User: The target is the RsgI N-terminal anti-sigma domain-containing protein from Bacillota.

Target sequence: MTMQAIVIGVQRNRLLVLDLETRQRVIVHTPHAHRFRQGNVVRIRYNGVMTRSIPPQITAISIFALPWGGPWCNANTCQ

Starting antibody Fv, numbered sequentially along each chain: VH: QVQLVQSGAEVKKPGASVKVSCKASGYTFQSAFIHWVRQAPGQGLEWMGYILPNSGFTKYNEKFRGKATMTSDTSASTAYMELSSLRSDDTAVYYCARDEVLDKGLDYWGQGTTVTVSS VL: DIVMTQSPSTLSASVGDRVTITCKASQDVSTELAWYQQKPGKAPKLLISDASKLHSGVPSRFSGSGSGTEFTLTISSLQPDDFATYFCQQSNKHPWTFGQGTKLEIK

Folding the sequences together gives this model.
Amino acid sequence: MTMQAIVIGVQRNRLLVLDLETRQRVIVHTPHAHRFRQGNVVRIRYNGVMTRSIPPQITAISIFALPWGGPWCNANTCQ
Amino acid sequence: QVQLVQSGAEVKKPGASVKVSCKASGYTFQSAFIHWVRQAPGQGLEWMGYILPNSGFTKYNEKFRGKATMTSDTSASTAYMELSSLRSDDTAVYYCARDEVLDKGLDYWGQGTTVTVSS
Amino acid sequence: DIVMTQSPSTLSASVGDRVTITCKASQDVSTELAWYQQKPGKAPKLLISDASKLHSGVPSRFSGSGSGTEFTLTISSLQPDDFATYFCQQSNKHPWTFGQGTKLEIK
Repeated sequence: MTMQAIVIGVQRNRLLVLDLETRQRVIVHTPHAHRFRQGNVVRIRYNGVMTRSIPPQITAISIFALPWGGPWCNANTCQ
Repeated sequence: QVQLVQSGAEVKKPGASVKVSCKASGYTFQSAFIHWVRQAPGQGLEWMGYILPNSGFTKYNEKFRGKATMTSDTSASTAYMELSSLRSDDTAVYYCARDEVLDKGLDYWGQGTTVTVSS
Repeated sequence: DIVMTQSPSTLSASVGDRVTITCKASQDVSTELAWYQQKPGKAPKLLISDASKLHSGVPSRFSGSGSGTEFTLTISSLQPDDFATYFCQQSNKHPWTFGQGTKLEIK
């Protein structure tokens, strides 16, 4: 299972993100939370298990920041 | 001061296409969603979808998939919506509106673009 | 799609009146409901988000309440500037959907 999301909060060992597909908040557990900042767009791989809490929670298998998301450019790469 | 300024009114014949622009200012354009909402004459509001300019991610209301194409140009701080294969029932006012990521709600709206489709 | 039904469709009232507009969702939308005001020829204006959160710059006579399937917008003391059409909108499930509107008119 994969999710594209925007990071809206960073804590020790977890991220608060907004799932782009649903526009809903999700808590993401990861030892790598410190690598990300609010405003990063990320791709998150997880096992498909989501808690029934508010917000729901997942455990990340992997997370990557996305410089690529469509035909447009970010502030650093425009062509 | 956040502002969304849309392109001017359009009159089209059935079968044509139209591209509406929405130029943003007063905030970091790429970091908030832009939604598109239509309002047919004398009717309520209908959500068409959103784009996140940072990534180009789009989500469409299934009703408008294939009819509407949302894009953005971050260097121009402008969102676009193209409507294809226009029919008379596409006659409406089309709004762009900002969805600030931290709060749900369409907090700033463009002035609207009237698209009239008549034979 | 989640159907949002407003009542009444039209409301006649006088300046100084307390008015209440109801919005009912066909499914549970938690607190993910917004209220908008629209005047003729103008874009909608956000009043309330998350069922009860007053948007910055909106007068305190406006308030929202509710959760789940039933929501209300209340104007505690109606002012001349408040005659407009009001829409509720759920953002819990895609597609986002609006109520049909409530027109608030001068009695």

All structures and binding effects here are computed predictions rather than measurements. What does heavy F57Y/D103G do?

Expert: It is expected to reduce affinity sharply. In the parent, heavy Phe57 rests against target Leu20 and Glu21, and the heavy Asp103 backbone hydrogen-bonds to target Arg23. The mutant cannot be placed reliably on the target, so its contacts are unknown.

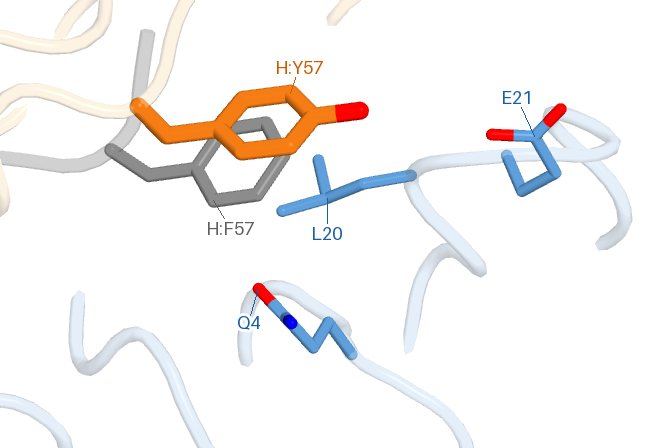
Heavy F57Y near target Gln4, Leu20 and Glu21, with the old side chain gray, the new one orange and target residues blue. Each close-up shows one of several predicted models, with close polar atoms joined by dashes; the description keeps to bonds found in a majority of the models.

User: What about heavy K59N with light H94E?

Expert: That is a large predicted loss. Heavy Lys59 forms a salt bridge with target Glu21, while light His94 bonds to that glutamate's backbone. No dependable pose emerges, but removing a positive charge and adding a negative one near an acid is plausibly unfavorable.

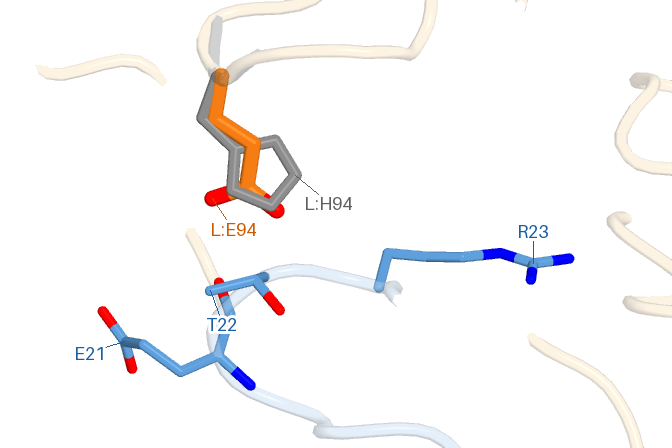
Light H94E overlaid on the parent's pose, beside target Glu21, Thr22 and Arg23.

User: And heavy S55Q with light H94N?

Expert: Predicted affinity falls steeply. Heavy Ser55 only grazes target Leu20 and Val41, whereas light His94 engages target Glu21 and Thr22. The mutant's placement is uncertain, and either substitution could be responsible.

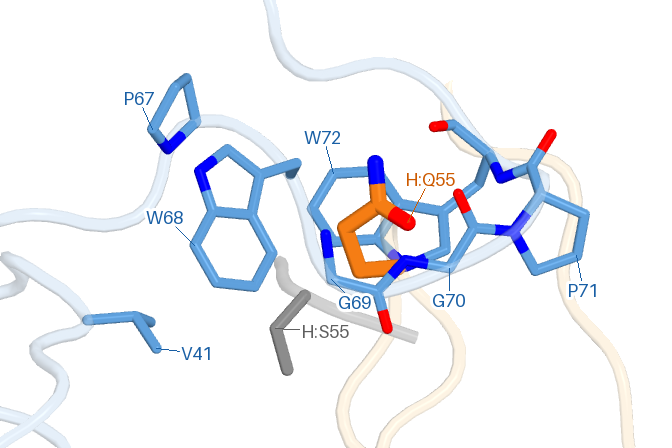
Heavy S55Q overlaid on the parent's pose, near target Val41 and Pro67 through Trp72.

User: How does heavy Y50M with light N92S fare?

Expert: It gives a large predicted loss, with no trustworthy pose. Heavy Tyr50 hydrogen-bonds to the target Leu20 backbone and lies against target Arg23, a double role methionine probably cannot fill. Light Asn92 bonds to target Gln24 through its backbone, which serine could in principle preserve.

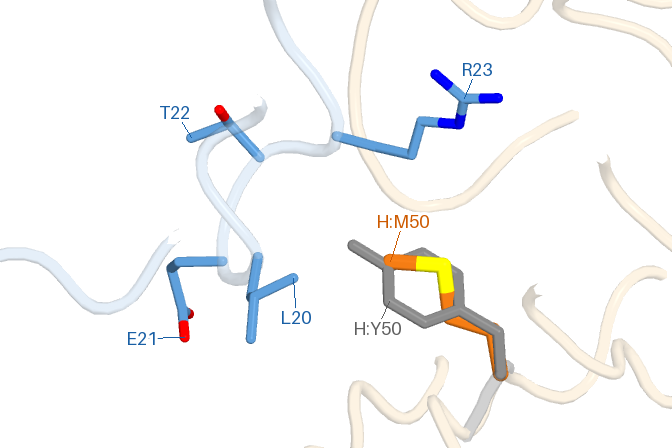
Heavy Y50M overlaid on the parent's pose, beside target Leu20 through Arg23.

User: What happens with heavy Q30T/S55N?

Expert: This pair is expected to enhance affinity and becomes the parent. Heavy Asn55 makes a hydrogen bond to target Gln4 that the shorter serine lacked. Heavy position 30 has no consistent contact before or after, so the new bond is the likelier explanation, though its effect is not isolated.

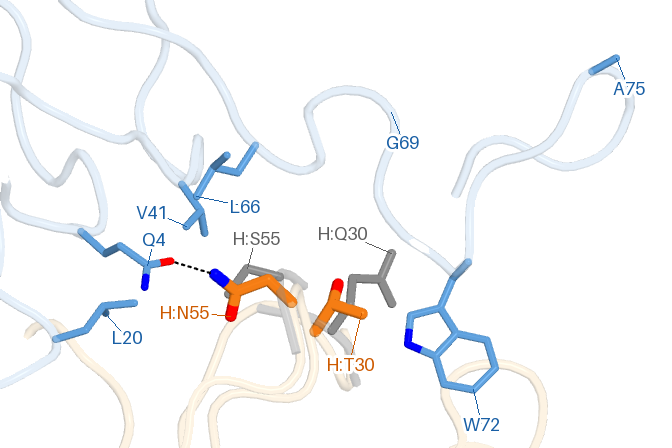
Heavy Q30T/S55N, with target residues including Gln4, Leu20 and Val41.

User: What about heavy Y50Q/D103Q?

Expert: The predicted loss is large. Heavy Asp103 only brushes target Arg23 in this parent, while heavy Tyr50 still holds target Leu20 and Arg23. Glutamine can hydrogen-bond but lacks a flat ring, which may matter, although the model is too uncertain to show it.

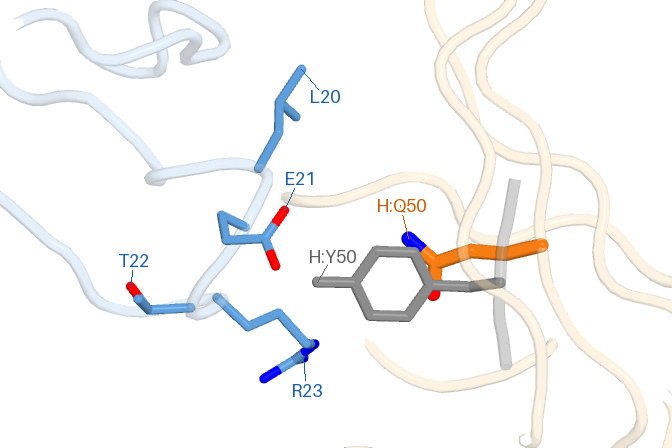
Heavy Y50Q beside target Leu20 through Arg23.

User: And heavy Y50E/V101T?

Expert: It is expected to reduce affinity greatly, and no reliable pose is found. Besides removing the tyrosine ring, it puts a hydroxyl where heavy Val101 meets target Ile6 and Leu18. That nonpolar patch probably suits valine better.

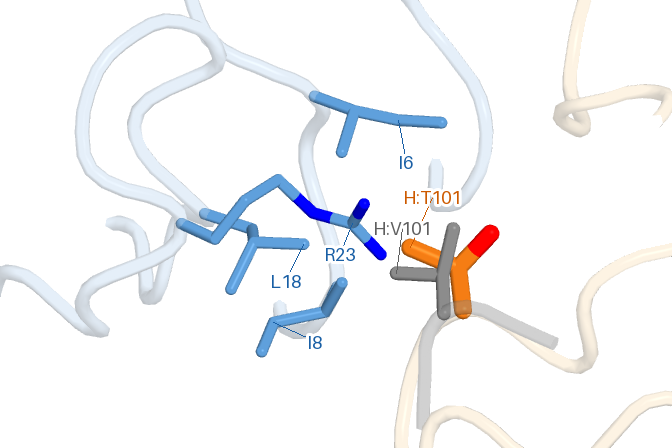
Heavy V101T among target Ile6, Ile8, Leu18 and Arg23.

User: What does heavy F57Y/K59D do?

Expert: It brings a large predicted loss. Both parent residues touch target Glu21, and aspartate would replace the lysine's salt bridge with like charges. Repulsion is only an inference, since the mutant's position is unresolved.

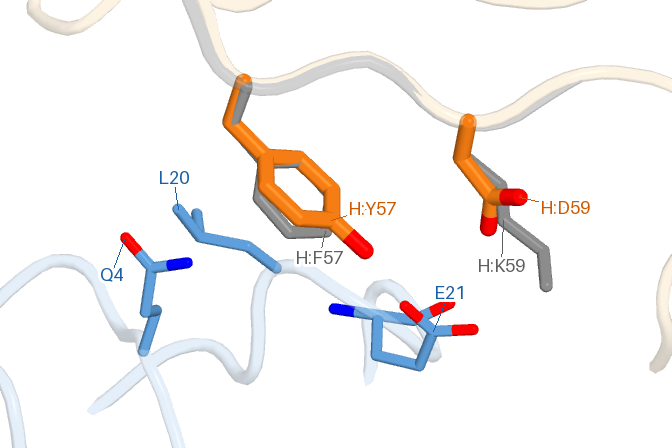
Heavy F57Y/K59D overlaid on the parent's pose, near target Gln4, Leu20 and Glu21.

User: How about heavy D103W with light N92Q?

Expert: Affinity is expected to drop sharply. The substituted positions behave as before: heavy Trp103 skims target Arg23, and light Gln92 keeps the backbone bond to target Gln24. However, hydrogen bonds disappear between heavy Leu102 and target Arg25 and between light Glu32 and target Gln24, and heavy Lys104 stops packing against target Arg23. The larger side chains may disturb neighboring loops.

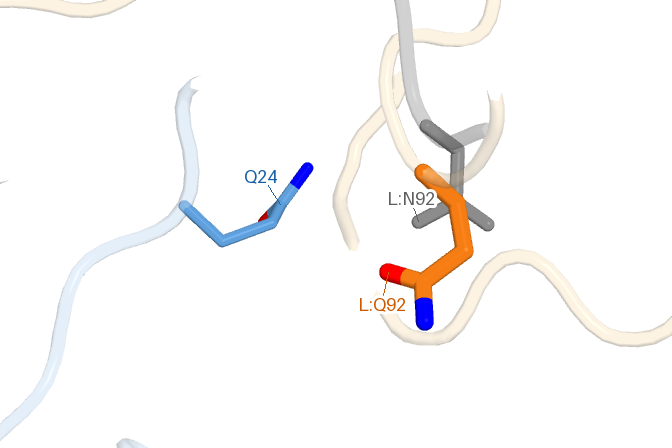
Light N92Q beside target Gln24.

User: And heavy D99S/D103G?

Expert: This is a large predicted loss, without a credible pose. Serine cannot keep the salt bridge from heavy Asp99 to target Arg23, and glycine may loosen the heavy CDR3 loop that surrounds that arginine.

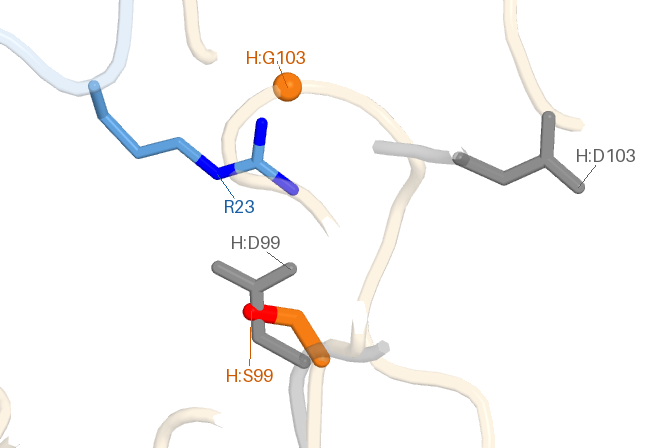
Heavy D99S/D103G overlaid on the parent's pose, beside target Arg23.

User: What happens with heavy L52Y/N55S?

Expert: A large predicted gain makes this the parent. Heavy Tyr52 keeps leucine's contacts with target Ile6 and Leu20 and also reaches target Val41. Heavy position 55 returns to serine, giving up its bond to target Gln4. Hydrogen bonds also appear from heavy Tyr50 to the target Glu21 backbone and from the heavy Glu100 backbone to target Arg23. The broader ring plausibly covers the hydrophobic strands better, but the gain belongs to the pair.

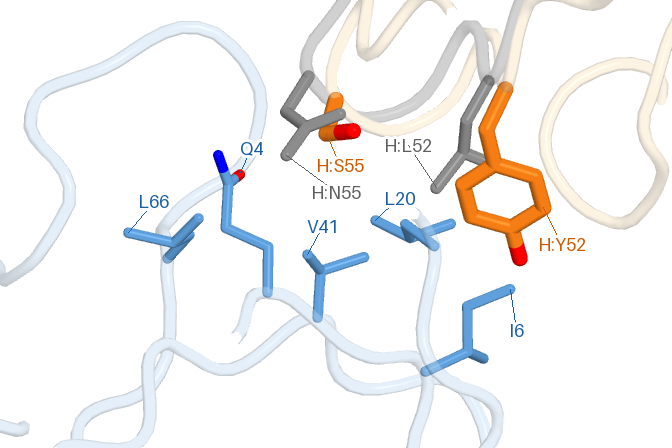
Heavy L52Y/N55S near target Gln4, Ile6, Leu20 and Val41.

User: What about heavy S55W/L102V?

Expert: It is expected to reduce affinity substantially. Heavy Trp55 gains packing with target Gln4, Val41 and Leu66, and the light Ser91 backbone bonds to target Gln24. Yet heavy Val102 no longer reaches target Ile8, heavy Asn54 leaves target Val41, and heavy Val101 loses its backbone bond to target Arg23. The added contacts apparently do not compensate.

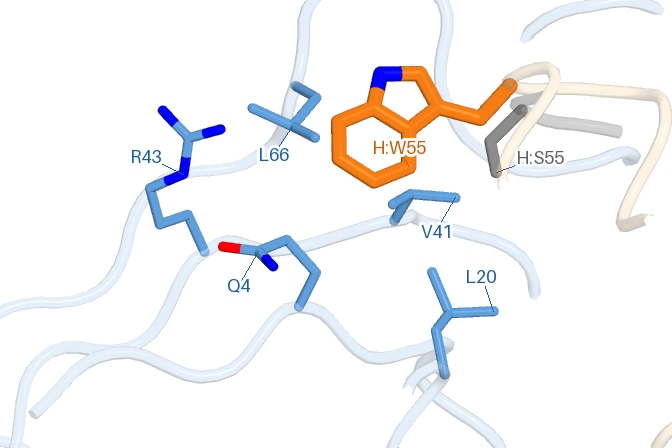
Heavy S55W near target Gln4, Val41 and Leu66.

User: How does heavy Y52F/E100V fare?

Expert: The prediction is a large loss. Heavy Phe52 touches the same residues as tyrosine, and heavy Ser55 gains a bond to target Gln4, but heavy Val100 loses the backbone bond to target Arg23. An altered loop or the missing tyrosine hydroxyl could be the cause.

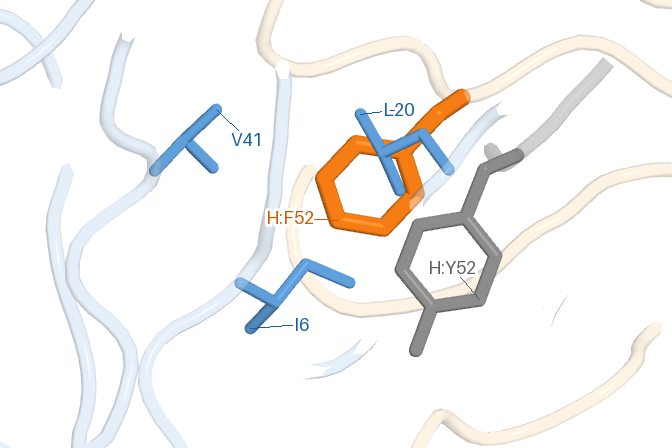
Heavy Y52F beside target Ile6, Leu20 and Val41.

User: And heavy Y52T/K104E?

Expert: Expected affinity is much lower, and the pose is unreliable. Threonine is probably too small to span target Ile6, Leu20 and Val41. Heavy Lys104 lies along target Arg23 and donates a hydrogen bond to its backbone, which a glutamate side chain cannot normally do.

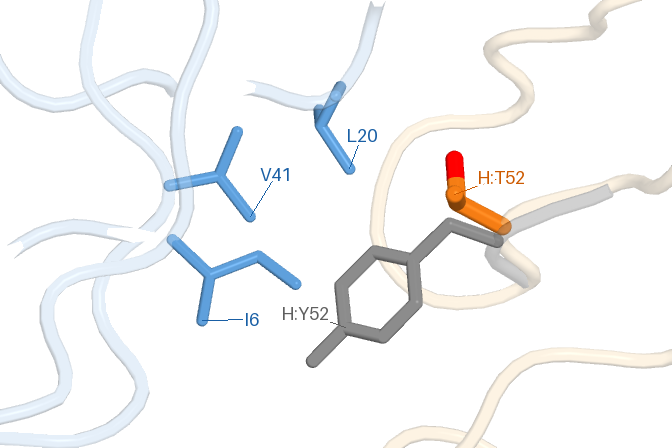
Heavy Y52T overlaid on the parent's pose, beside target Ile6, Leu20 and Val41.

User: What does heavy N54A with light H94M do?

Expert: It is expected to enhance affinity, and both substitutions carry forward. Light Met94 stays against target Thr22 but lacks histidine's bond to the target Glu21 backbone, and heavy Ala54 gives up contact with target Val41. Heavy Tyr50 and Lys104 also lose their bonds to the backbones of target Glu21 and Arg23, respectively. These contacts do not explain the gain.

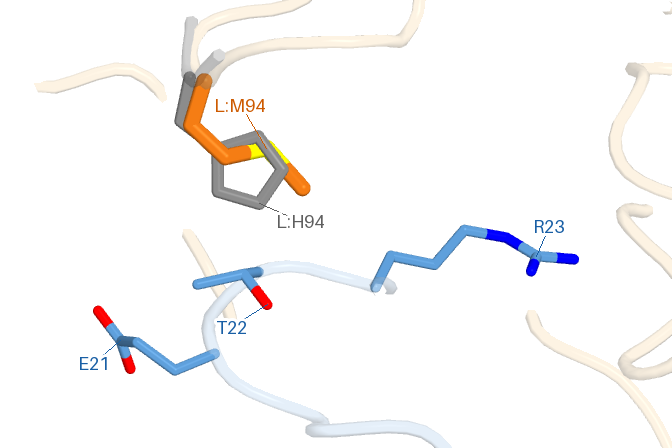
Light H94M beside target Glu21, Thr22 and Arg23.

User: How about heavy T30K/D103W?

Expert: A large loss is predicted, with no settled placement. Heavy Thr30 makes no lasting contact and heavy Asp103 hardly meets target Arg23, so any effect may be indirect, perhaps through loop shape or charge.

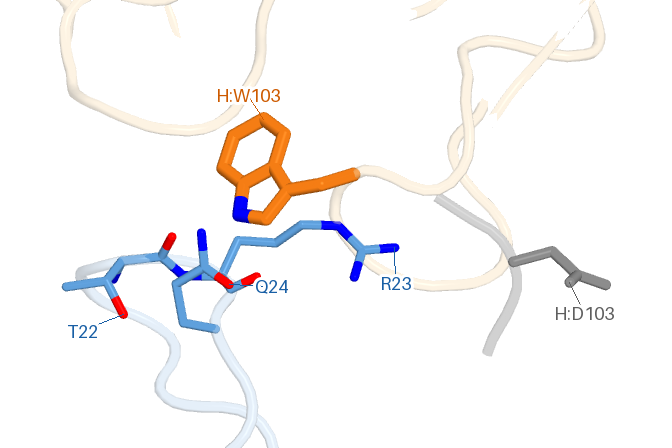
Heavy D103W overlaid on the parent's pose, near target Thr22, Arg23 and Gln24.

User: And heavy Y52F/F57Y?

Expert: This pair is expected to reduce affinity markedly. Heavy Phe52 adds contact with target Val41, while heavy Tyr57 keeps target Leu20, reaches target Gln4 and trades packing for a hydrogen bond at target Glu21. The antibody shifts, restoring the heavy Lys104 bond to target Arg23 but separating light Met94 from target Thr22. Moving a hydroxyl between rings may favor a poorer overall fit.

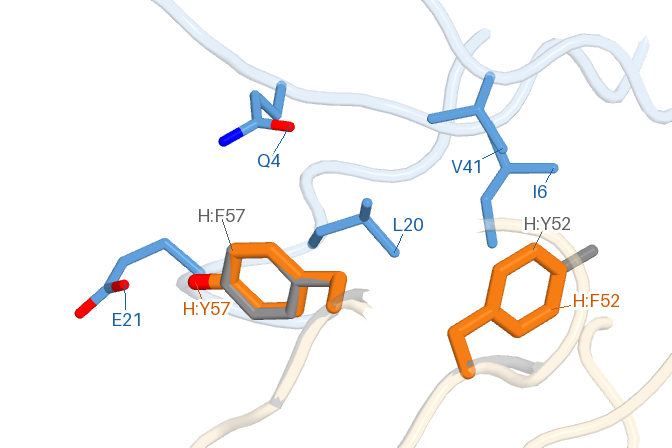
Heavy Y52F/F57Y with the parent overlaid on the mutant's pose, near target Gln4, Ile6, Leu20, Glu21 and Val41.

User: Which design ranks highest overall?

Expert: The one carrying heavy Q30T/L52Y/N54A and light H94M, a large predicted gain over the start with a confidently modelled interface.

Its sequence: VH: QVQLVQSGAEVKKPGASVKVSCKASGYTFTSAFIHWVRQAPGQGLEWMGYIYPASGFTKYNEKFRGKATMTSDTSASTAYMELSSLRSDDTAVYYCARDEVLDKGLDYWGQGTTVTVSS VL: DIVMTQSPSTLSASVGDRVTITCKASQDVSTELAWYQQKPGKAPKLLISDASKLHSGVPSRFSGSGSGTEFTLTISSLQPDDFATYFCQQSNKMPWTFGQGTKLEIK

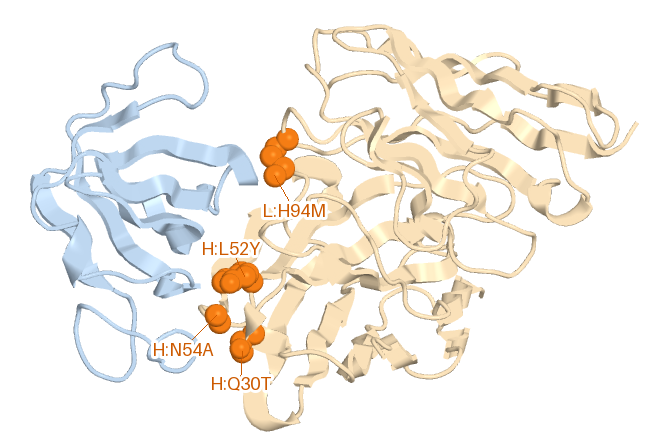
The whole final complex, with the target pale blue, the antibody pale orange and side chains that differ from the start as orange spheres.

User: What does this target want from a binder?

Expert: The predictions favor nonpolar and aromatic cover for target Ile6, Ile8, Leu18 and Leu20, supplied by heavy Phe33, Tyr52, Phe57, Val101 and Leu102. They also favor surrounding target Arg23 with an acid at heavy 99, backbone bonds from heavy 100 and 101, and packing from heavy Phe33, Tyr50 and Lys104 and light Trp96. Nearby, heavy Tyr50 bonds to the target Leu20 backbone, heavy Lys59 pairs with target Glu21, light Met94 covers target Thr22, and light Glu32 and Asn92 bond to target Gln24. Small residues suffice at heavy 54 and 55.

Because substitutions come in pairs, individual cautions are tentative. The predictions disfavor removing either salt bridge, replacing heavy Tyr50, Tyr52 or Asp103, adding a hydroxyl at heavy 57, placing bulk at heavy 55, or making heavy 101 more polar or heavy 102 shorter.